Engineer: A lone tryptophan sits among the many nonpolar side chains of this site on a putative amidotransferase from Pseudomonadota.

The target sequence is: MIKRAALTQRIDSLPSRAENRDTLDVRLAAMLWELGFLPIPLCSGVPSNGLAEYLCKLAPEAIVLSGGNDIGSAPARDALERAALEYSIGYSVPVLGICRGMQMLNHYQSGRLTPISGHVACRHAIITGDVLDLYLCGKEGITDRSDDVEKINCNPTVNSFHFLAIRETDLGDDMLPLAWSDDGTIEAVRHRSHHWVGIMWHPEHE

The starting minibinder, 69 residues long, is: MEIFSPLIKEMIREALKVIDDAAASGDFSSIAKELRAVFKKYRPKMNAKEKSQHILALLMIHLYVEASK

Backbone model:
């Protein structure tokens, strides 16, 4: 049976019509489909007191927090994403946060954001650990065995479209770094106990 | 509309089969070993663009594993 993946959307404002729209890059849905997921966009128009019921009725098996909108600039989206994270915690549903989505994971854990230059409309190398090994082992580096003999040693170059960064001192409670840019800012995170992973680039643009 | 190269899609197909078999049996005890074997088989064949797609595929396969448990 295909896995239901709920994904959040950017809110686009149309001021000339006093109108807001949920907007999703079609490549994100295509990416999930190729991985055996059923992509299901979450509607930001559900009022806050209906969000828990909305998510329970939808019963997503995975959640993707998409990019766009600075945190605080779209309160309905912020409320929806907080409700999705509460659902994730309550039902042990895995989450992938993309760009803003990584920032939302960190923010939910009382972390901070730092303004930065040189990270917009560019490409930069990242230094990554073996993200998959950490999650497949189900342990945060607590194993007695060294799995790193066969670790993938790569420094991929990725896109960058953010002017707010997470430094190590900005990490929220139980947020652990998985990847860094060459200036030491964090490009990927996980949560110590929740099934949360965040990345600061847009893989759907690659 | 294709996100992944043919090589990466082949790797994903093998990884998903490993995961689906583990889910059907209810036994994930060897999932890390089996998935690493799949990734190790394909990585030497990848060009630079495919190495970038490889990281994305690993993150999404992880999401699929967690969703299958």

Analyst: All structures and binding effects here are predictions and may be mistaken. Substituted residues are the binder's, and the residues they touch are the target's.

Engineer: In helix 3, Tyr64 rests against Lys3 and Phe37. What does Tyr64 to Asn do?

Analyst: It is predicted to be helpful, and this variant becomes the parent sequence. Asn keeps both contacts and hydrogen-bonds to Lys3 and the Leu35 backbone, which probably explains the gain.

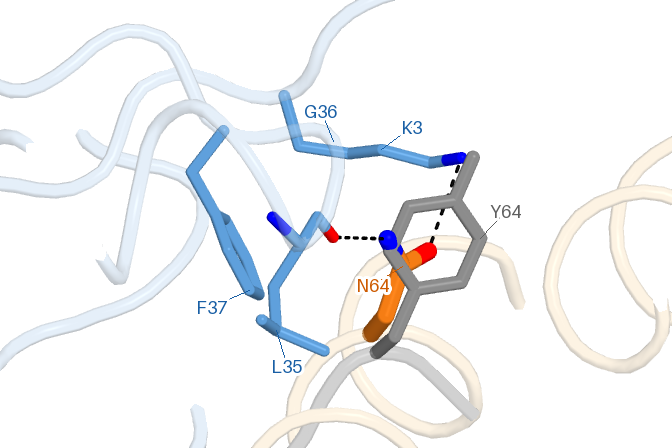
Tyr64 to Asn, old side chain gray and new orange, with target Lys3, Leu35 and Phe37 in blue. Only one of the repeated predictions is pictured each time, with dashes for its possible hydrogen bonds; the description keeps to bonds found in a majority of the models.

Engineer: What about Asn64 to Val there, with Lys9 to Asn in helix 1, where Lys grazes Glu34?

Analyst: The modelled interface deteriorates sharply. Asn9 still grazes Glu34, but Val keeps only Phe37. Its side chain cannot hydrogen-bond, a plausible cause, though the pair isolates neither substitution.

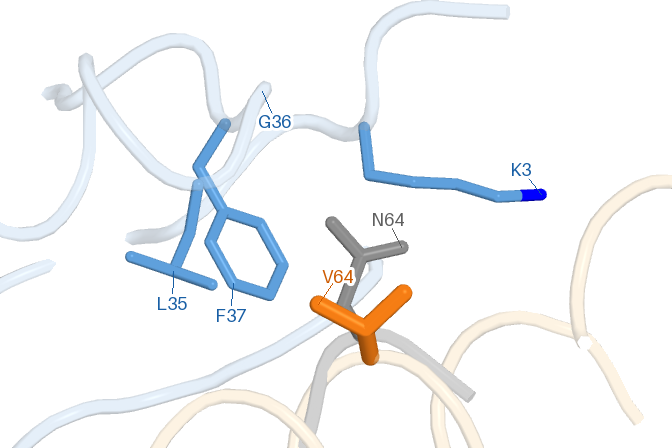
Asn64 to Val beside target Lys3, Leu35 and Phe37.

Engineer: The binder's opening loop lays Phe4 against Met31, Glu34 and Leu35, while Asp20 in helix 1 salt-bridges Lys3. How do Phe4 to Arg and Asp20 to Trp fare?

Analyst: This variant is expected to be a much weaker binder. Arg finds no lasting partner, Trp only brushes Met1, and neighbouring loop contacts disappear. Lost packing and lost charge pairing could both contribute.

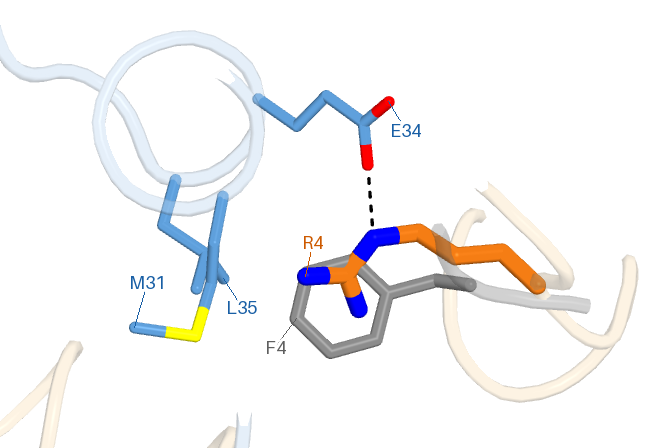
Phe4 to Arg beside target Met31, Glu34 and Leu35.

Engineer: Arg36 in helix 2 skims Asp133 and Cys137, and Leu56 in helix 3 touches Met31 and Pro203. What about Arg36 to Asn with Leu56 to Phe?

Analyst: The pair outperforms in silico and is carried forward. Asn meets Glu150, while Phe adds Leu35, Leu96 and Ile199. Fuller nonpolar packing may help, but neither substitution earns the credit alone.

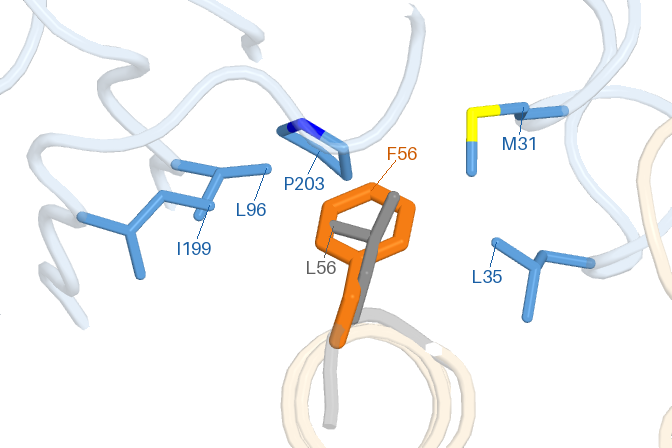
Leu56 to Phe among target Met31, Leu35, Leu96, Ile199 and Pro203.

Engineer: Then Phe56 to Asn in that patch, with Leu59 to Pro, where Leu touches Val197?

Analyst: The modelled interface improves, and both join the parent sequence. Asn hydrogen-bonds to Trp201 and keeps Pro203, while Pro59 takes over Leu96 and Ile199. The binder shifts, bringing its Leu35 and Phe39 against target Tyr135. Proline usually strains a helix, so the benefit may lie in the whole rearrangement.

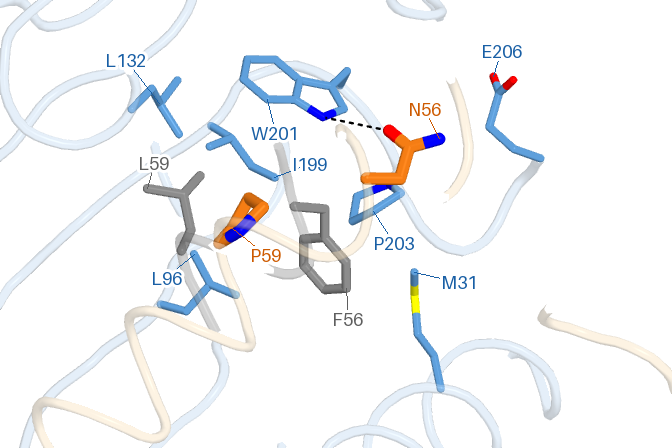
Phe56 to Asn and Leu59 to Pro near target Leu96, Ile199, Trp201 and Pro203.

Engineer: In helix 3, Ser52 hydrogen-bonds to Glu206, and His62 touches Val131 and hydrogen-bonds to Tyr135. What of Ser52 to Lys with His62 to Val?

Analyst: They are predicted to be harmless, but a tie leaves the parent sequence unchanged. Lys hardly reaches Glu206, and Val simply leans on Tyr135. Rearranged helix 2 contacts may offset the lost hydrogen bonds.

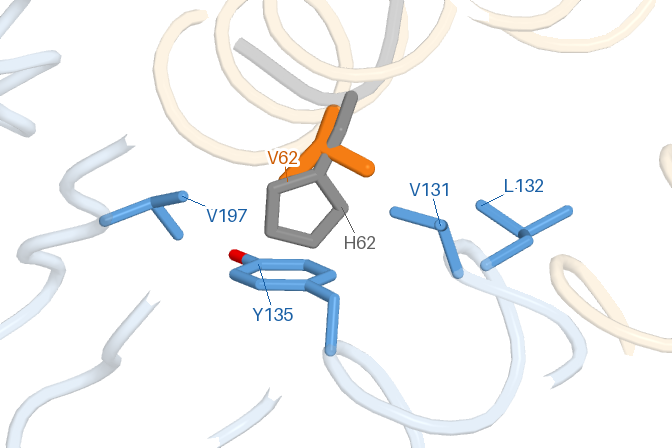
His62 to Val beside target Val131 and Tyr135.

Engineer: Asp20 now hydrogen-bonds to the target's Met1 backbone, and Asn36 touches Gly138. How about Asp20 to Glu with Asn36 to His?

Analyst: The modelled interface holds level. Glu only grazes Met1 and His only grazes Leu134, suggesting that the old contacts contribute little.

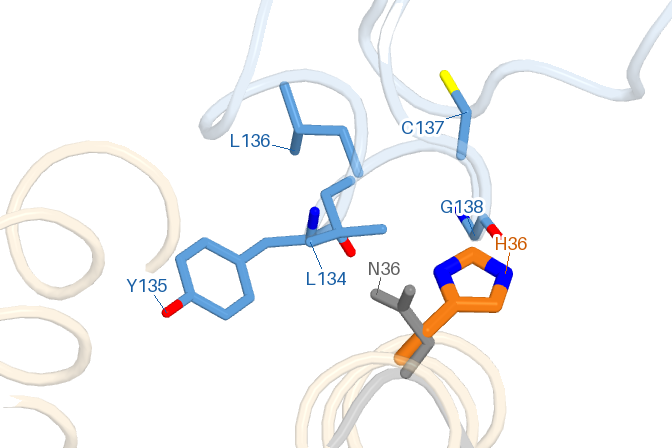
Asn36 to His near target Leu134 and Gly138.

Engineer: Lys9 now salt-bridges Glu34, while Glu66 in helix 3 touches Pro94 and hydrogen-bonds to His195. What about Lys9 to Asn with Glu66 to Asp?

Analyst: The variant is about as likely to bind, by the model. Both polar links go, though Asp still touches Pro94 and His195. Such links may be worth little where water competes for them.

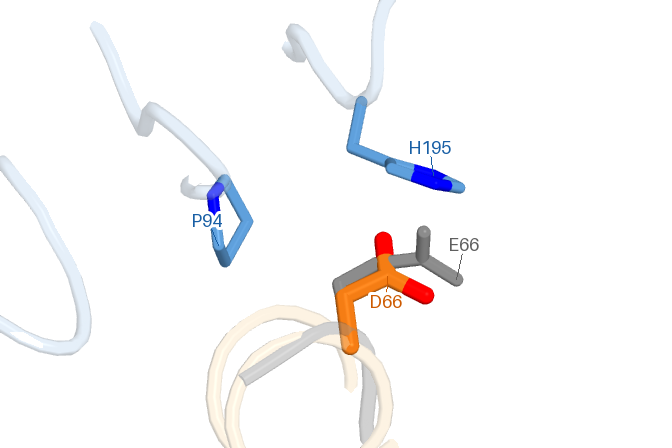
Glu66 to Asp beside target Pro94 and His195.

Engineer: And Glu66 to Leu, against those same partners?

Analyst: It performs comparably in silico. Leu lies against both, so this position apparently needs neither charge nor a hydrogen bond.

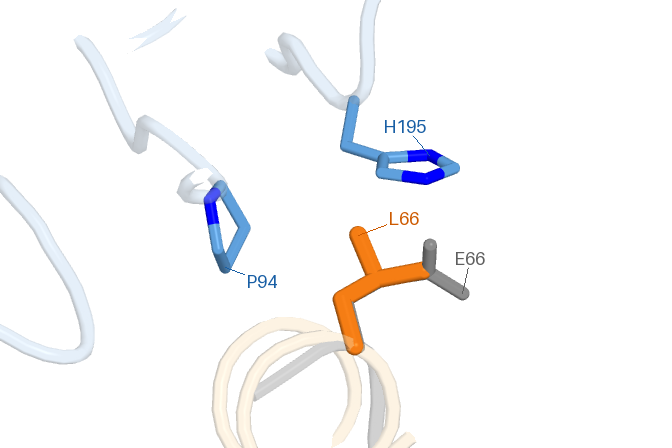
Glu66 to Leu beside target Pro94 and His195.

Engineer: Ile3 in the loop covers Arg27, Ala30 and Met31, and Ala32 in helix 2 touches Tyr135. What do Ile3 to Val and Ala32 to Trp do?

Analyst: Predicted binding stays about the same. Val keeps the same partners. Trp adds Leu136, but the binder's Leu35 and Phe39 leave Tyr135, perhaps an even trade.

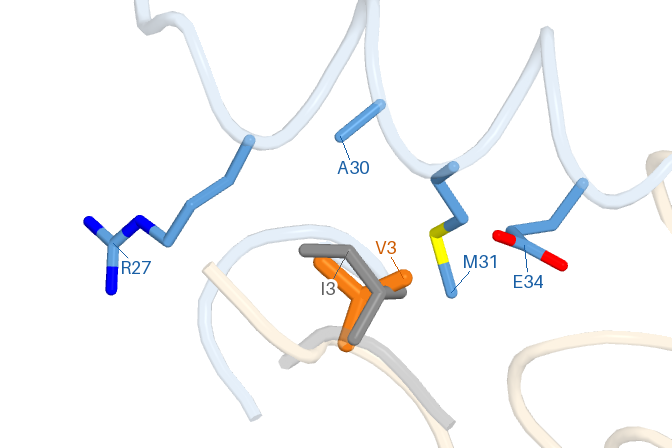
Ile3 to Val beside target Arg27, Ala30 and Met31.

Engineer: Leu63 in helix 3 nestles among Phe37, Ala62, Pro94, Val95 and Leu96. What about Leu63 to Tyr?

Analyst: It is predicted to be very harmful. Tyr adds Val64 and a hydrogen bond to the target's Ile63 backbone, while binder Pro59 loses Leu96. The ring is probably too large for this pocket, despite its extra contacts.

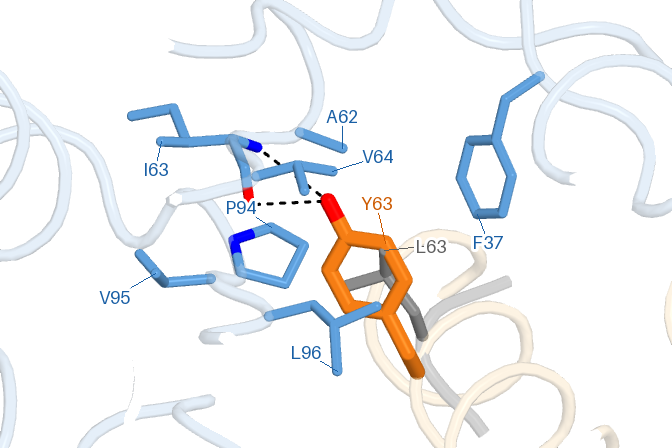
Leu63 to Tyr among target Phe37, Ile63, Val64 and Leu96.

Engineer: Lys33 in helix 2 has no lasting target contact. Does Lys33 to Asp matter?

Analyst: The charge reversal is predicted to be harmless. Asp also stays clear of the target, which is the likely reason.

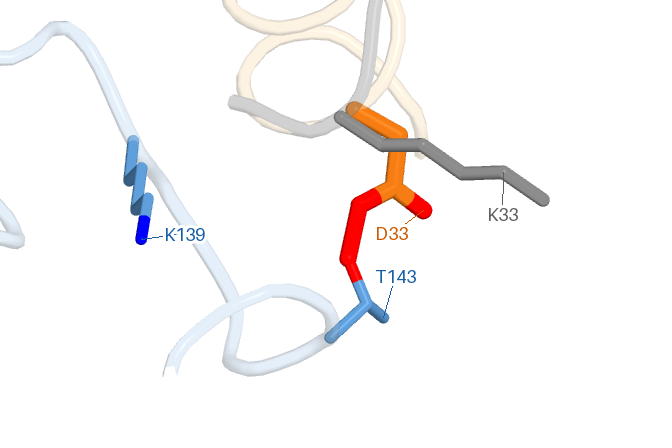
Lys33 to Asp with target Lys139 and Thr143.

Engineer: Met60 in helix 3 lies against Met31, Leu32, Leu35 and Leu96. How does Met60 to Phe fare with Ile3 to Pro, over Arg27, Ala30 and Met31?

Analyst: The variant is expected to bind about equally well. Phe adds Leu28, Ile98 and Pro203, while Pro only skims the target. Either both are tolerated or their effects cancel.

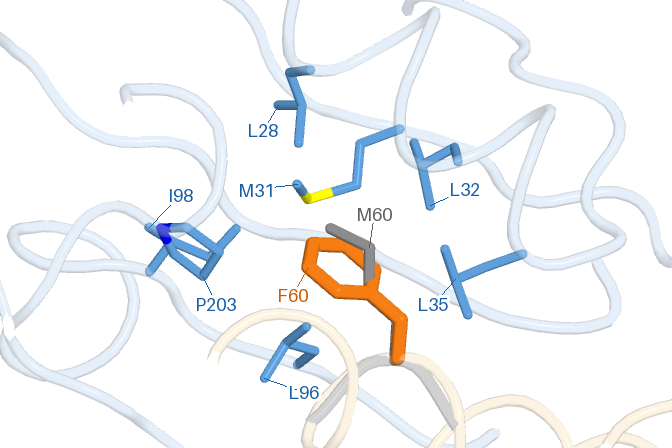
Met60 to Phe among target Leu28, Met31, Leu96 and Ile98.

Engineer: What about Lys9 to Asn alone, at the Glu34 salt bridge?

Analyst: It ties in silico, although Asn scarcely reaches Glu34. The bridge looks dispensable, which points to Asn64 to Val as the likelier culprit earlier, albeit in a different parent sequence.

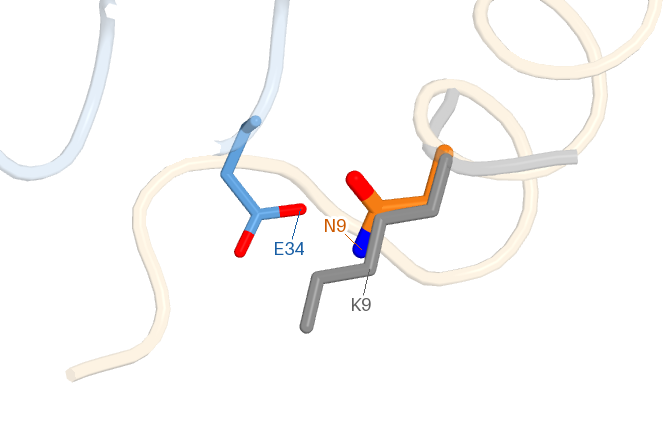
Lys9 to Asn beside target Glu34.

Engineer: Leu58 in helix 3 touches Tyr135 and Leu136. What happens with Leu58 to Phe plus Met60 to Arg, in the patch around Met31 and Leu96?

Analyst: That variant is far less likely to bind, by the model. Phe adds Val131 and Leu132, Arg loses Leu96 but salt-bridges Glu204, and binder His62 loses its hydrogen bond to Tyr135. Burying charge among nonpolar residues is probably costly, though Phe may share the blame.

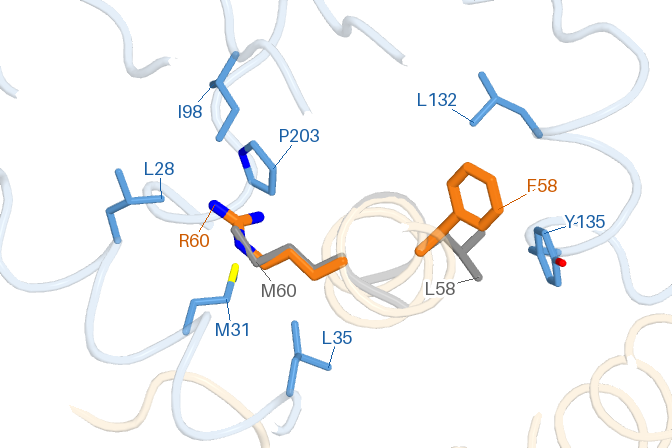
Met60 to Arg and Leu58 to Phe near target Met31, Leu35, Leu132 and Tyr135.

Engineer: Phe39 in helix 2 rests on Tyr135. What about Phe39 to Tyr?

Analyst: The modelled interface neither improves nor deteriorates. Tyr meets Cys137 instead and nearby contacts reshuffle, suggesting an adaptable edge.

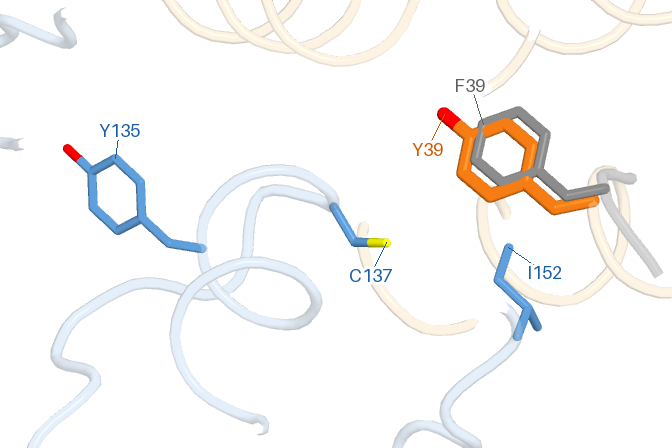
Phe39 to Tyr near target Tyr135 and Cys137.

Engineer: And Asn36 to Tyr, where Asn touches Gly138?

Analyst: It is predicted to be harmless, with no gain. Tyr spreads over Tyr135 through Gly138 and Ile152, and hydrogen-bonds to the Glu150 backbone. The contacts do not explain why this brings no benefit.

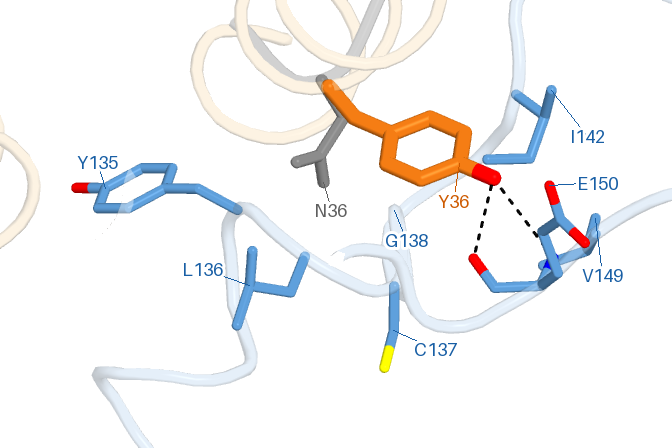
Asn36 to Tyr near target Tyr135, Gly138 and Glu150.

Engineer: Which design is best overall?

Analyst: The one carrying Arg36 to Asn, Leu56 to Asn, Leu59 to Pro and Tyr64 to Asn, which is expected to be a much stronger binder than the start.

Its sequence is: MEIFSPLIKEMIREALKVIDDAAASGDFSSIAKELNAVFKKYRPKMNAKEKSQHINALPMIHLNVEASK

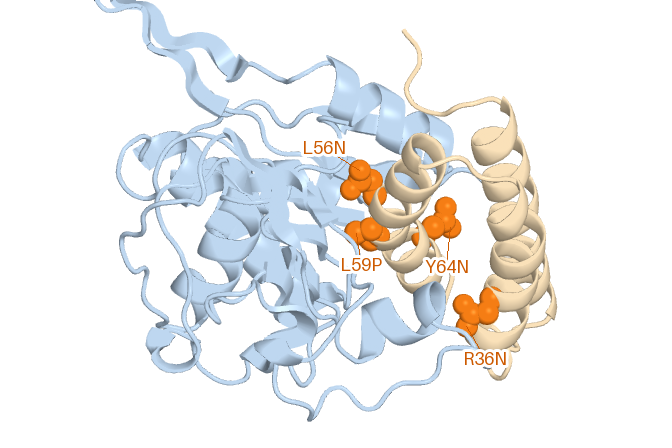
The final complex, target pale blue and binder pale orange, with side chains that differ from the start as orange spheres.

Engineer: So what does this target want from a binder?

Analyst: The predictions favor a nonpolar core on helix 3: Leu63 in the pocket by target Phe37 and Leu96, and Met60, or possibly Phe, against target Met31 and Leu35. Beside it, they favor Asn64 hydrogen-bonding to the target backbone, and Asn56, reaching target Trp201, in combination with Pro59. Phe4 probably helps hold the binder's loop down.

Binder positions 9, 33, 36, 39 and 66 tolerate the alternatives seen in the ties. The predictions argue against Tyr at 63 and, less certainly because the evidence comes from pairs, against Val at 64 and Arg at 4 or 60. Extra contacts alone do not ensure stronger predicted binding.